Q: The target is a DUF4440 domain-containing protein from Caenorhabditis elegans, possibly just one domain of it: MLVLRLFNTQKARLSQLPKASNEIVKDFISKLANAAGSRDKLSDCFTHDFQFFGCGYTVNKAPFVEKHLATPNPEPLIPKCSSFNGNDSKISFTASHQDGPRENIVDLVISREEKDSPWRLQSGKITNCP

The starting binder is an antibody Fv: VH: EVQLQESGPSLVKPSQTLSLTCSVTGDSVTRKAQSWIRKFPGNKLEYMGYISKRGRTGYHPSLKSRISITRDTSKNQYYLQLNSVTTEDTATYYCARSELVYWGQGTSVTVSS VL: DIVLTQSPATLSVTPGDSVSLSCRASQSIYGKLHWYQQKSHESPRLLIKYASQSFSGIPSRFSGSGSGTDFTLSINSVETEDFGMYFCQQDDDRTVTFGGGTKLEIK

Structure prediction before any mutation:
């Protein structure tokens, strides 16, 4: 009786292991790609305070979303590495993105408000500026 | 220092394929994207397309049906092919790299009967 | 395609004059605007990147400004070596486009 209770409790804990950060990033990139063509779905992939830091310029959420809506068949984000930022509510990851002849290396942060909240892109920064 | 040099024919007949070579020295063609640009009579520049460091290409929409950009990493060269040329393809052709920082000296191509 | 409109088409000046060249984009390109010089029988030379960042080795008399849709290249005290063509270029929309050019010529 006691051994079966301990085994069942341990098994339940193992089945609740959280996703690795790279799996969460992969799922988020897919969600972002599937949101193309829908303003509401795409806008919901970003935090309201989202900023993108380019090479000598900054783009806020609204114009960033509009640019993506206007871009058919966007080039994919190719993720490299990721890690949680101190707790399980933020993930930093590095990705590459082909922007015409330019390959950008971008540091990105996704965040969620609560454990069951959707992940949203909070920031992006190009790190391979000339 | 990175240097680029275009080579190829200066005269091509209509309906033929224009083939140009860009030879790169001072760095590998696989470290940066490589581009082709042309300058028409009248000083108009047109970006033709690129090949990325990973070998992916992107082309100007008006050229997409007849342009090909390829490379040979063992020779450290990349190439332009433009099919079915007309007199309107008469231009000076440049190869360029590193976000159009390094340019070749250009090669003049005339398309004429 | 993003259209870049350069004005004036030709600018006739005397060495020592200060000039401004205009480039206007058909839609916002933020600061993704670059300036090139091309002299006769030479290849284009990068002057300014990202609207206002002078490229290495470019004389300080060249400067750039602007953002969004309106951009300016300024040449303070034109020198005889500065005559030639000037092009703006953008790379905000996966396609790269050039302006039609401004010819800077001696008066």
């Amino acid at each position: 009786m006691l051994v079966l209770r301990l085994f069942n409790t341990q098994k339940a804990r193992l089945s609740q292991l959280p996703k690795a950060s790279n799996e969460i990033v992969k799922d988020f990139i897919s969600k972002l790609a599937n949101a193309a063509g829908s303003r509401d779905k795409l806008s919901d992939c970003f935090t309201h305070d989202f900023q993108f830091f380019g090479c000598g310029y900054t783009v806020n959420k609204a114009p960033f979303v509009e640019k993506h809506l206007a871009t058919p068949n966007p080039e994919p984000l190719i993720p490299k590495c990721s890690s949680f930022n101190g707790n399980d509510s933020k993930i930093s990851f590095t990705a590459s993105h082909q922007d015409g002849p330019r390959e950008n290396i971008v540091d990105l942060v996704i965040s969620r408000e609560e454990k069951d909240s959707p992940w949203r892109l909070q920031s992006g920064k190009i790190t391979n500026c000339p | 220092e990175v240097q680029l040099q275009e080579s190829g024919p200066s005269l091509v007949k209509p309906s033929q394929t224009l083939s140009l070579t860009c030879s790169v020295t001072g760095d590998s063609v696989t470290r940066k994207a490589q581009s082709w640009i042309r300058k028409f009579p009248g000083n108009k520049l047109e970006y033709m397309g690129y090949i990325s460091k990973r070998g992916r290409t992107g082309y100007h929409p008006s050229l997409k049906s007849r342009i090909s950009i390829t490379r040979d990493t063992s020779k450290n060269q990349y190439y332009l092919q433009l099919n079915s040329v007309t007199t309107e393809d008469t231009a000076t052709y440049y190869c360029a790299r590193s976000e159009l920082v390094y340019w070749g000296q250009g090669t003049s191509v005339t398309v004429s009967s | 395609d993003i259209v870049l409109t350069q004005s004036p088409a030709t600018l006739s000046v005397t060495p020592g004059d200060s000039v401004s060249l205009s480039c206007r984009a058909s839609q916002s390109i933020y600061g993704k605007l670059h300036w090139y010089q091309q002299k006769s029988h030479e290849s284009p030379r990068l002057l300014i990147k990202y609207a206002s960042q002078s490229f290495s080795g470019i004389p300080s008399r060249f400067s750039g400004s602007g953002s969004g849709t309106d951009f300016t290249l300024s040449i303070n005290s034109v020198e005889t070596e500065d005559f030639g063509m000037y092009f703006c270029q953008q790379d905000d929309d996966r396609t790269v486009t050039f302006g039609g050019g401004t010819k800077l010529e001696i008066k």

Where do they meet?

A: Around the target's Gln98 to Glu103 turn, with Tyr57, Lys67 and the Pro72 to Pro76 loop also taking part. H: and L: mark the binder's heavy and light chains, each numbered sequentially; target residues have no prefix. All structures and binding changes here are computed, not measured.

Q: In CDR-H2, H:Tyr50 rests on Gly100 and Pro101, and H:Arg54 grazes Ser96. Does H:p.Tyr50Phe + H:p.Arg54Ile bind more strongly, more weakly or the same?

A: More weakly, by prediction, so the start remains the working design. H:Phe50 keeps both contacts, while H:Ile54 has no steady partner. Either the lost hydroxyl or the lost charge could be responsible.

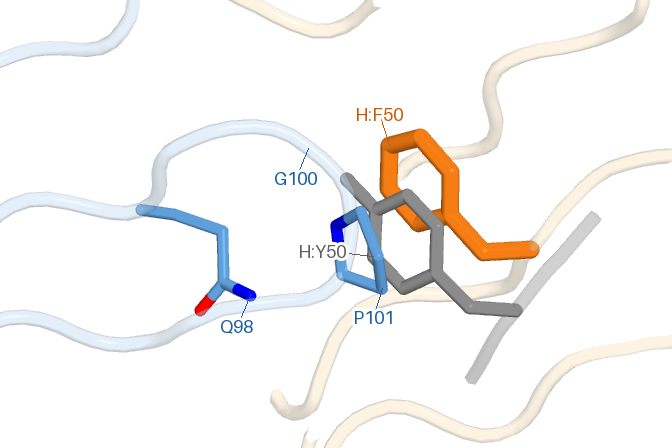
H:p.Tyr50Phe beside Gln98, Gly100 and Pro101, with the old side chain gray, the new one orange and target residues blue. These views use one predicted model apiece and draw its polar contacts as dashes; the description keeps to bonds found in a majority of the models.

Q: H:Ser52, in the same loop, lies against Gln98. What's the verdict on H:p.Ser52Asn?

A: Favorable: stronger predicted binding, and this becomes the working design. H:Asn52 keeps Gln98 and hydrogen-bonds to Glu75, probably because its amide reaches further. H:Lys53 gains Gln98, and H:Arg54 gains Pro76 and a salt bridge to Glu75, though L:Lys32 loses its bridge to Asp99.

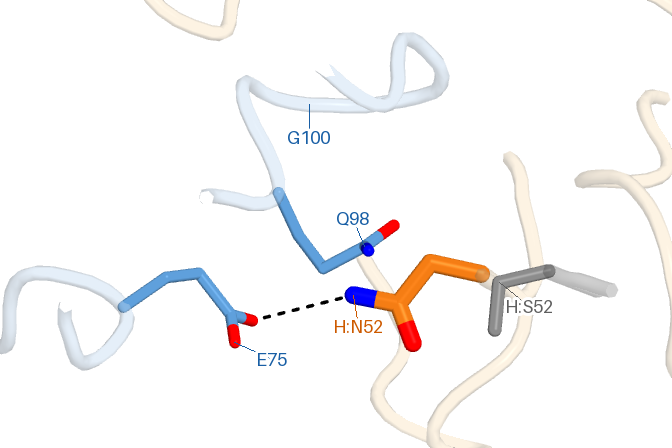
H:p.Ser52Asn with Glu75, Gln98 and Gly100.

Q: L:Phe55 in CDR-L2 has no steady target contact, and L:Val96 in CDR-L3 touches Pro101. Is L:p.Phe55Ala + L:p.Val96Phe harmful or helpful?

A: Neither; it is modelled as roughly neutral and is not kept. L:Ala55 makes no lasting contact and L:Phe96 still meets Pro101, so the ring seems tolerated.

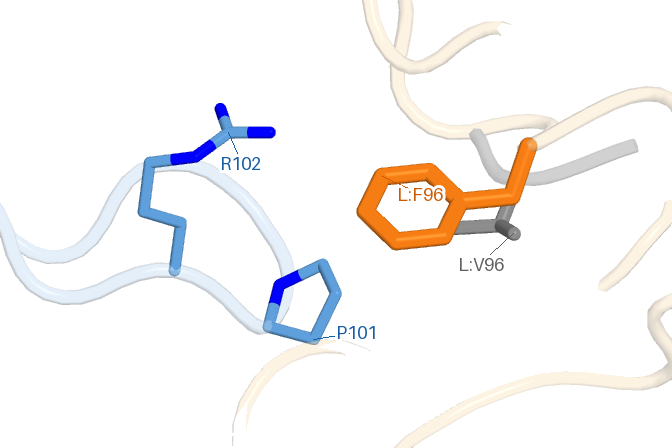
L:p.Val96Phe with Pro101 and Arg102.

Q: H:Tyr50 covers Gly100 and Pro101, and L:Asp92 in CDR-L3 forms a salt bridge with Lys67. Where does H:p.Tyr50Val + L:p.Asp92Glu fall: stronger, weaker or unchanged?

A: Weaker, as computed, so it is dropped. L:Glu92 keeps the bridge and adds a backbone hydrogen bond, but H:Val50 hardly reaches the turn, and H:Lys53 and H:Arg54 slip off Gln98. Losing the ring is the likelier cost, though the pair leaves that unproven.

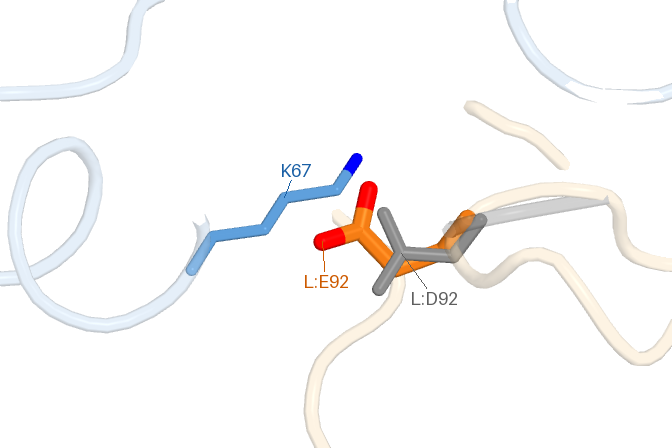
L:p.Asp92Glu with Lys67.

Q: H:Glu99 in CDR-H3 lies along Arg102 and forms a salt bridge with it. How is H:p.Glu99His judged?

A: Unfavorably: binding is predicted to weaken, and glutamate stays. H:His99 touches Pro101 and Arg102, L:Asp91 takes over the bridge, and L:Val96 loses Pro101. A largely uncharged ring may fit this spot less well.

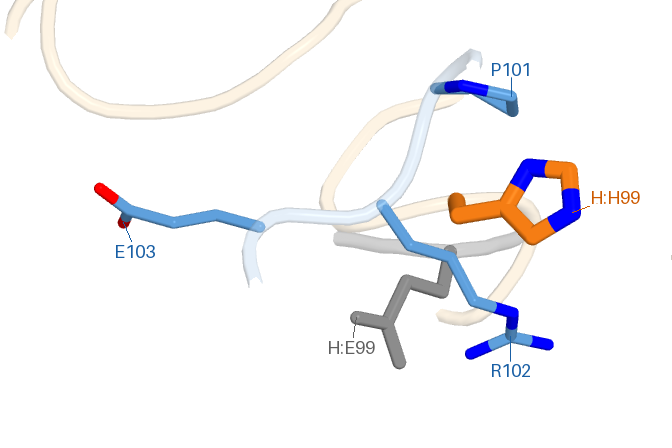
H:p.Glu99His with Pro101, Arg102 and Glu103.

Q: Besides H:Glu99, L:Tyr50 in CDR-L2 also meets Arg102, hydrogen-bonding to it while touching Cys55, Tyr57 and Pro130. Does H:p.Glu99Pro + L:p.Tyr50Phe hurt or help?

A: Neither, in the predictions, and the working design stands. H:Pro99 only brushes Arg102, and L:Phe50 loses the hydrogen bond and Tyr57. New interactions may compensate: H:Ser98 and L:Lys49 bond to the backbone of Pro101 and Pro130 respectively, and L:Lys32 regains Asp99. The bridge from H:Glu99 therefore looks dispensable in some settings.

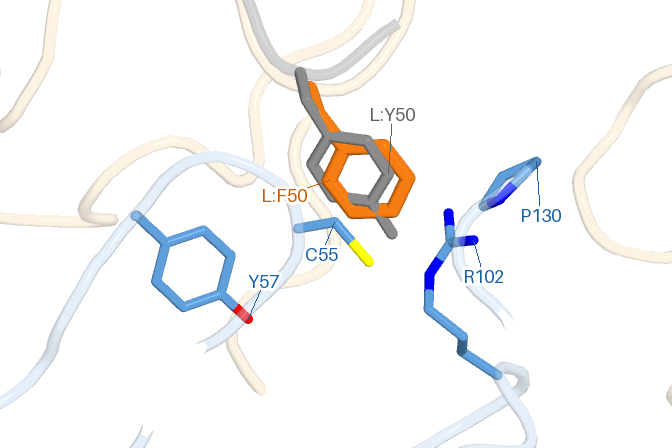
L:p.Tyr50Phe with Cys55, Tyr57, Arg102 and Pro130.

Q: H:p.Glu99Asp shortens the acid that pairs with Arg102. Stronger binder, weaker binder or no change?

A: A weaker binder is expected, and it is set aside. H:Asp99 holds no steady contact, although H:Ser98 now meets Pro101. The charge is the same, so the shorter reach is the likely problem.

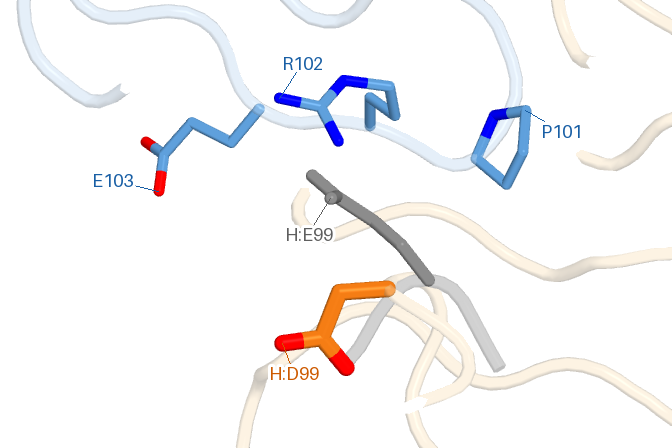
H:p.Glu99Asp with Pro101, Arg102 and Glu103.

Q: H:Glu99 still pairs with Arg102, and L:Asp93 in CDR-L3 skims Lys67. What's the verdict on H:p.Glu99Asp + L:p.Asp93Thr?

A: Unfavorable: weaker computed binding, so neither is kept. Both new residues lack steady contacts. H:Ser98 meets Pro101 and L:Lys49 bonds to the Pro130 backbone, but the shortened acid alone could explain the loss.

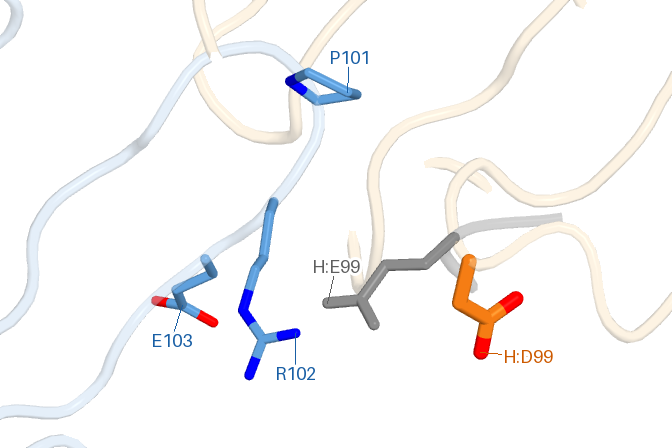
H:p.Glu99Asp, from the paired variant, with Pro101, Arg102 and Glu103.

Q: H:Arg54 now forms a salt bridge with Glu75 and leans on Pro76 and Gln98. Is H:p.Arg54Ser harmful or helpful?

A: Harmful, by prediction; arginine stays. H:Ser54 loses all those contacts, and H:Asn52 loses Gln98. As with isoleucine earlier, the replacement finds no partner, suggesting that length and positive charge suit this spot.

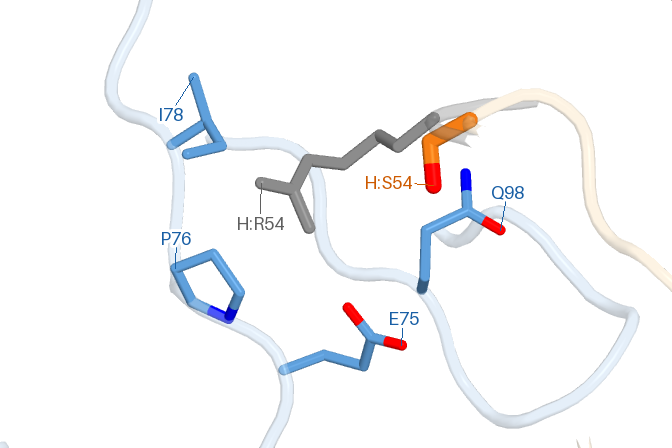
H:p.Arg54Ser with Glu75, Pro76, Ile78 and Gln98.

Q: H:Arg56 in CDR-H2 bonds to the Asn73 backbone and pairs with Glu75. L:Tyr30 in CDR-L1 lies on Tyr57 and Val59. Is H:p.Arg56Lys + L:p.Tyr30Leu stronger, weaker or unchanged?

A: Far weaker in the model, and it is discarded. H:Lys56 has no steady contact, and L:Leu30 keeps Val59 but trades Tyr57 for Lys67. H:Asn52 also loses Glu75, while H:Lys53 and H:Arg54 leave Gln98. Disturbing two separate patches may explain the size of the drop.

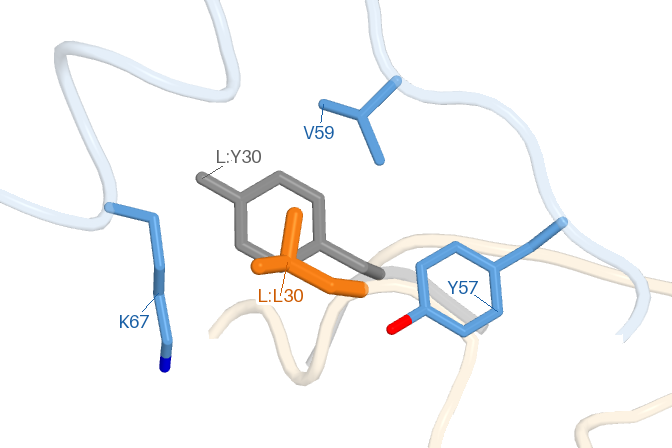
L:p.Tyr30Leu with Tyr57, Val59 and Lys67, the old binder laid onto the new pose.

Q: With H:Arg56 holding Asn73 and Glu75, and H:Glu99 holding Arg102, what's the verdict on H:p.Arg56Lys + H:p.Glu99Asp?

A: Unfavorable: predicted binding falls, and the working design is unchanged. H:Lys56 pairs with Glu75 but misses Asn73, and H:Asp99 is disengaged. H:Asn52 loses Glu75 in both lysine variants, hinting that arginine supports that network, but the aspartate is costly even alone.

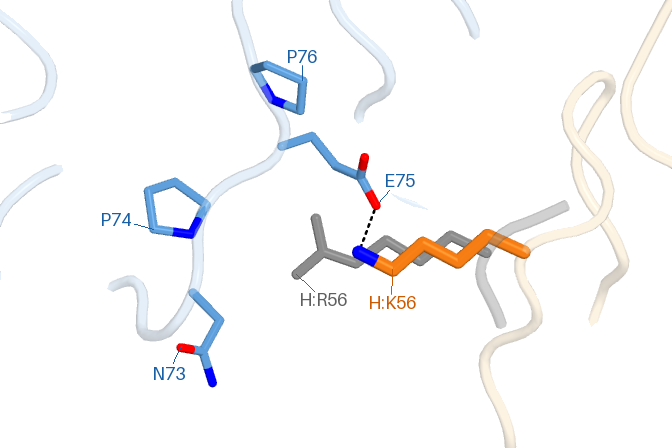
H:p.Arg56Lys with Asn73, Pro74, Glu75 and Pro76.

Q: L:Gly31 in CDR-L1 just brushes Tyr57, as L:Asp93 does Lys67. Does L:p.Gly31Tyr + L:p.Asp93Leu hurt or help?

A: It is predicted to hurt a great deal and is not adopted. L:Tyr31 only grazes Gly56, and L:Leu93 rests against Lys67. These contacts don't explain so large a loss; crowding or the removal of an acid near lysine might.

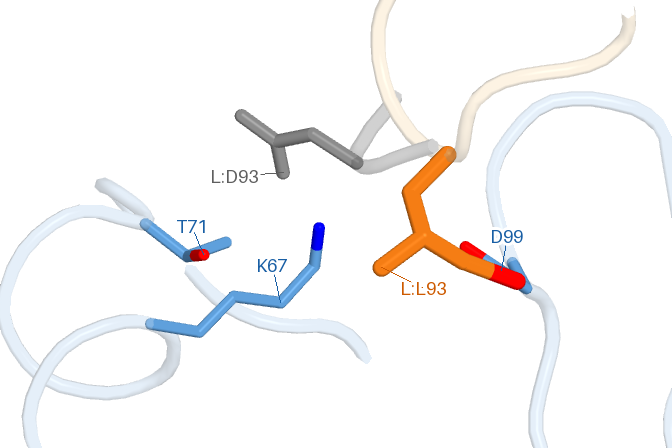
L:p.Asp93Leu with Lys67, Thr71 and Asp99.

Q: H:Ser35 in CDR-H1 lightly touches Pro101. H:Lys53 in CDR-H2 contacts Gln98 and forms a salt bridge with Glu103. Which bin takes H:p.Ser35Trp + H:p.Lys53His: stronger, weaker or no change?

A: Much weaker, as modelled, so it is left behind. H:Trp35 presses on Pro101, and H:His53 has a hydrogen bond to Glu103 in place of the bridge. H:Arg54 switches from Glu75 to Glu103, and H:Asn52 loses both partners. Either mutation could be driving this rearrangement.

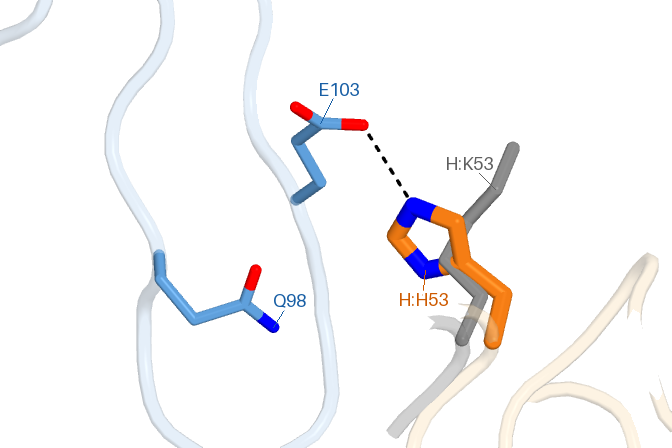
H:p.Lys53His with Gln98 and Glu103, the old binder laid onto the new pose.

Q: L:Gly31 is marginally in touch with Tyr57, and L:Thr95 in CDR-L3 has no steady contact. What's the verdict on L:p.Gly31Ala + L:p.Thr95Ile?

A: Favorable: stronger predicted binding, making this the working design. L:Ala31 settles against Tyr57, L:Ile95 stays clear of the target, and L:Val96 loosens from Pro101. A methyl may fill a gap too small for tyrosine, though an indirect contribution from isoleucine is possible.

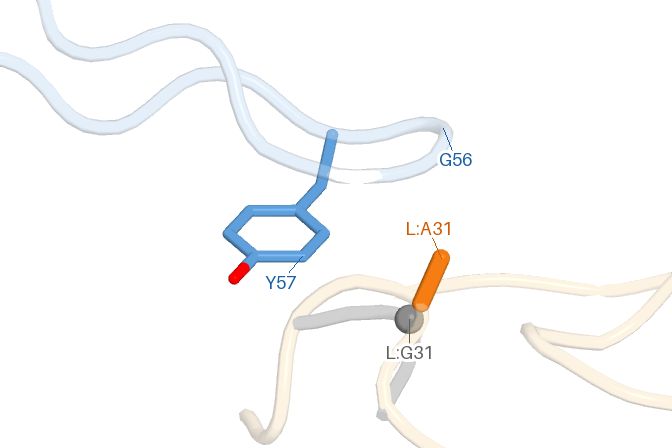
L:p.Gly31Ala with Gly56 and Tyr57.

Q: H:Ser98 in CDR-H3 has no steady contact, and L:Val96 now only skims Pro101. Is H:p.Ser98Gly + L:p.Val96Leu harmful or helpful?

A: Helpful, by prediction, and both are carried forward. L:Leu96 sits against Pro101, H:Gly98 brushes it, and the framework residue L:Lys49 is no longer close to the like-charged Arg102. Better nonpolar fit and less repulsion are plausible reasons, but the two mutations can't be separated.

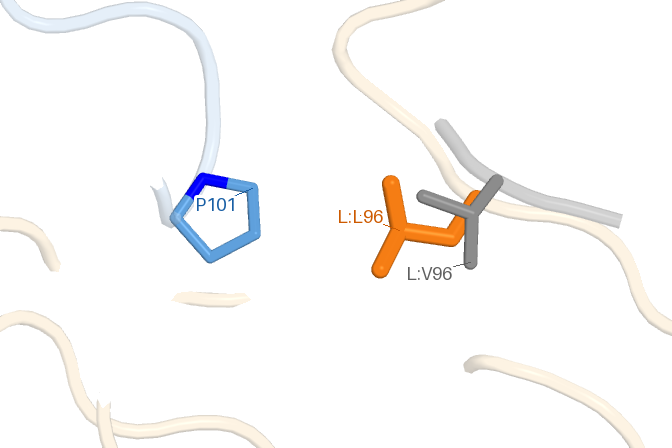
L:p.Val96Leu with Pro101.

Q: Which design comes out best overall?

A: That last one, H:p.Ser52Asn + H:p.Ser98Gly + L:p.Gly31Ala + L:p.Thr95Ile + L:p.Val96Leu. It has a confidently modelled interface and is predicted to bind far better than the start: VH: EVQLQESGPSLVKPSQTLSLTCSVTGDSVTRKAQSWIRKFPGNKLEYMGYINKRGRTGYHPSLKSRISITRDTSKNQYYLQLNSVTTEDTATYYCARGELVYWGQGTSVTVSS VL: DIVLTQSPATLSVTPGDSVSLSCRASQSIYAKLHWYQQKSHESPRLLIKYASQSFSGIPSRFSGSGSGTDFTLSINSVETEDFGMYFCQQDDDRILTFGGGTKLEIK

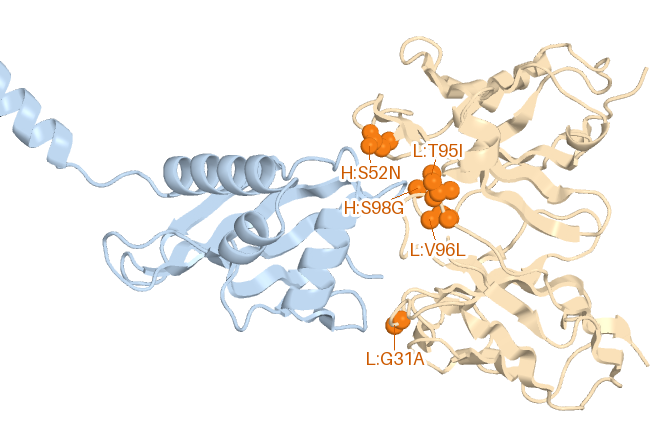
The final complex, with the target pale blue, the binder pale orange and side chains that differ from the start as orange spheres.

Q: What does this target want from a binder?

A: The predictions favor enclosing Gly100 and Pro101 with H:Tyr50, H:Ala33 and L:Leu96, and covering Tyr57 with the rings of L:Tyr30 and L:Tyr50 and the small L:Ala31. Around Glu75, Gln98 and Glu103, they favor an amide at H:Asn52 and long basic side chains at H:Lys53, H:Arg54 and H:Arg56. L:Asp92 supplies an acid for Lys67, and L:Arg94 bonds to the backbone of Pro72 and Asn73. Beside Arg102, H:Glu99 is preferred to aspartate or histidine, although its salt bridge is absent from the final model.

They disfavor shortening H:Arg54 or H:Glu99 to side chains that lose contact. Variants putting large rings at L:Gly31 or H:Ser35, or replacing H:Tyr50 or H:Arg56, also fare worse, though always alongside a second mutation.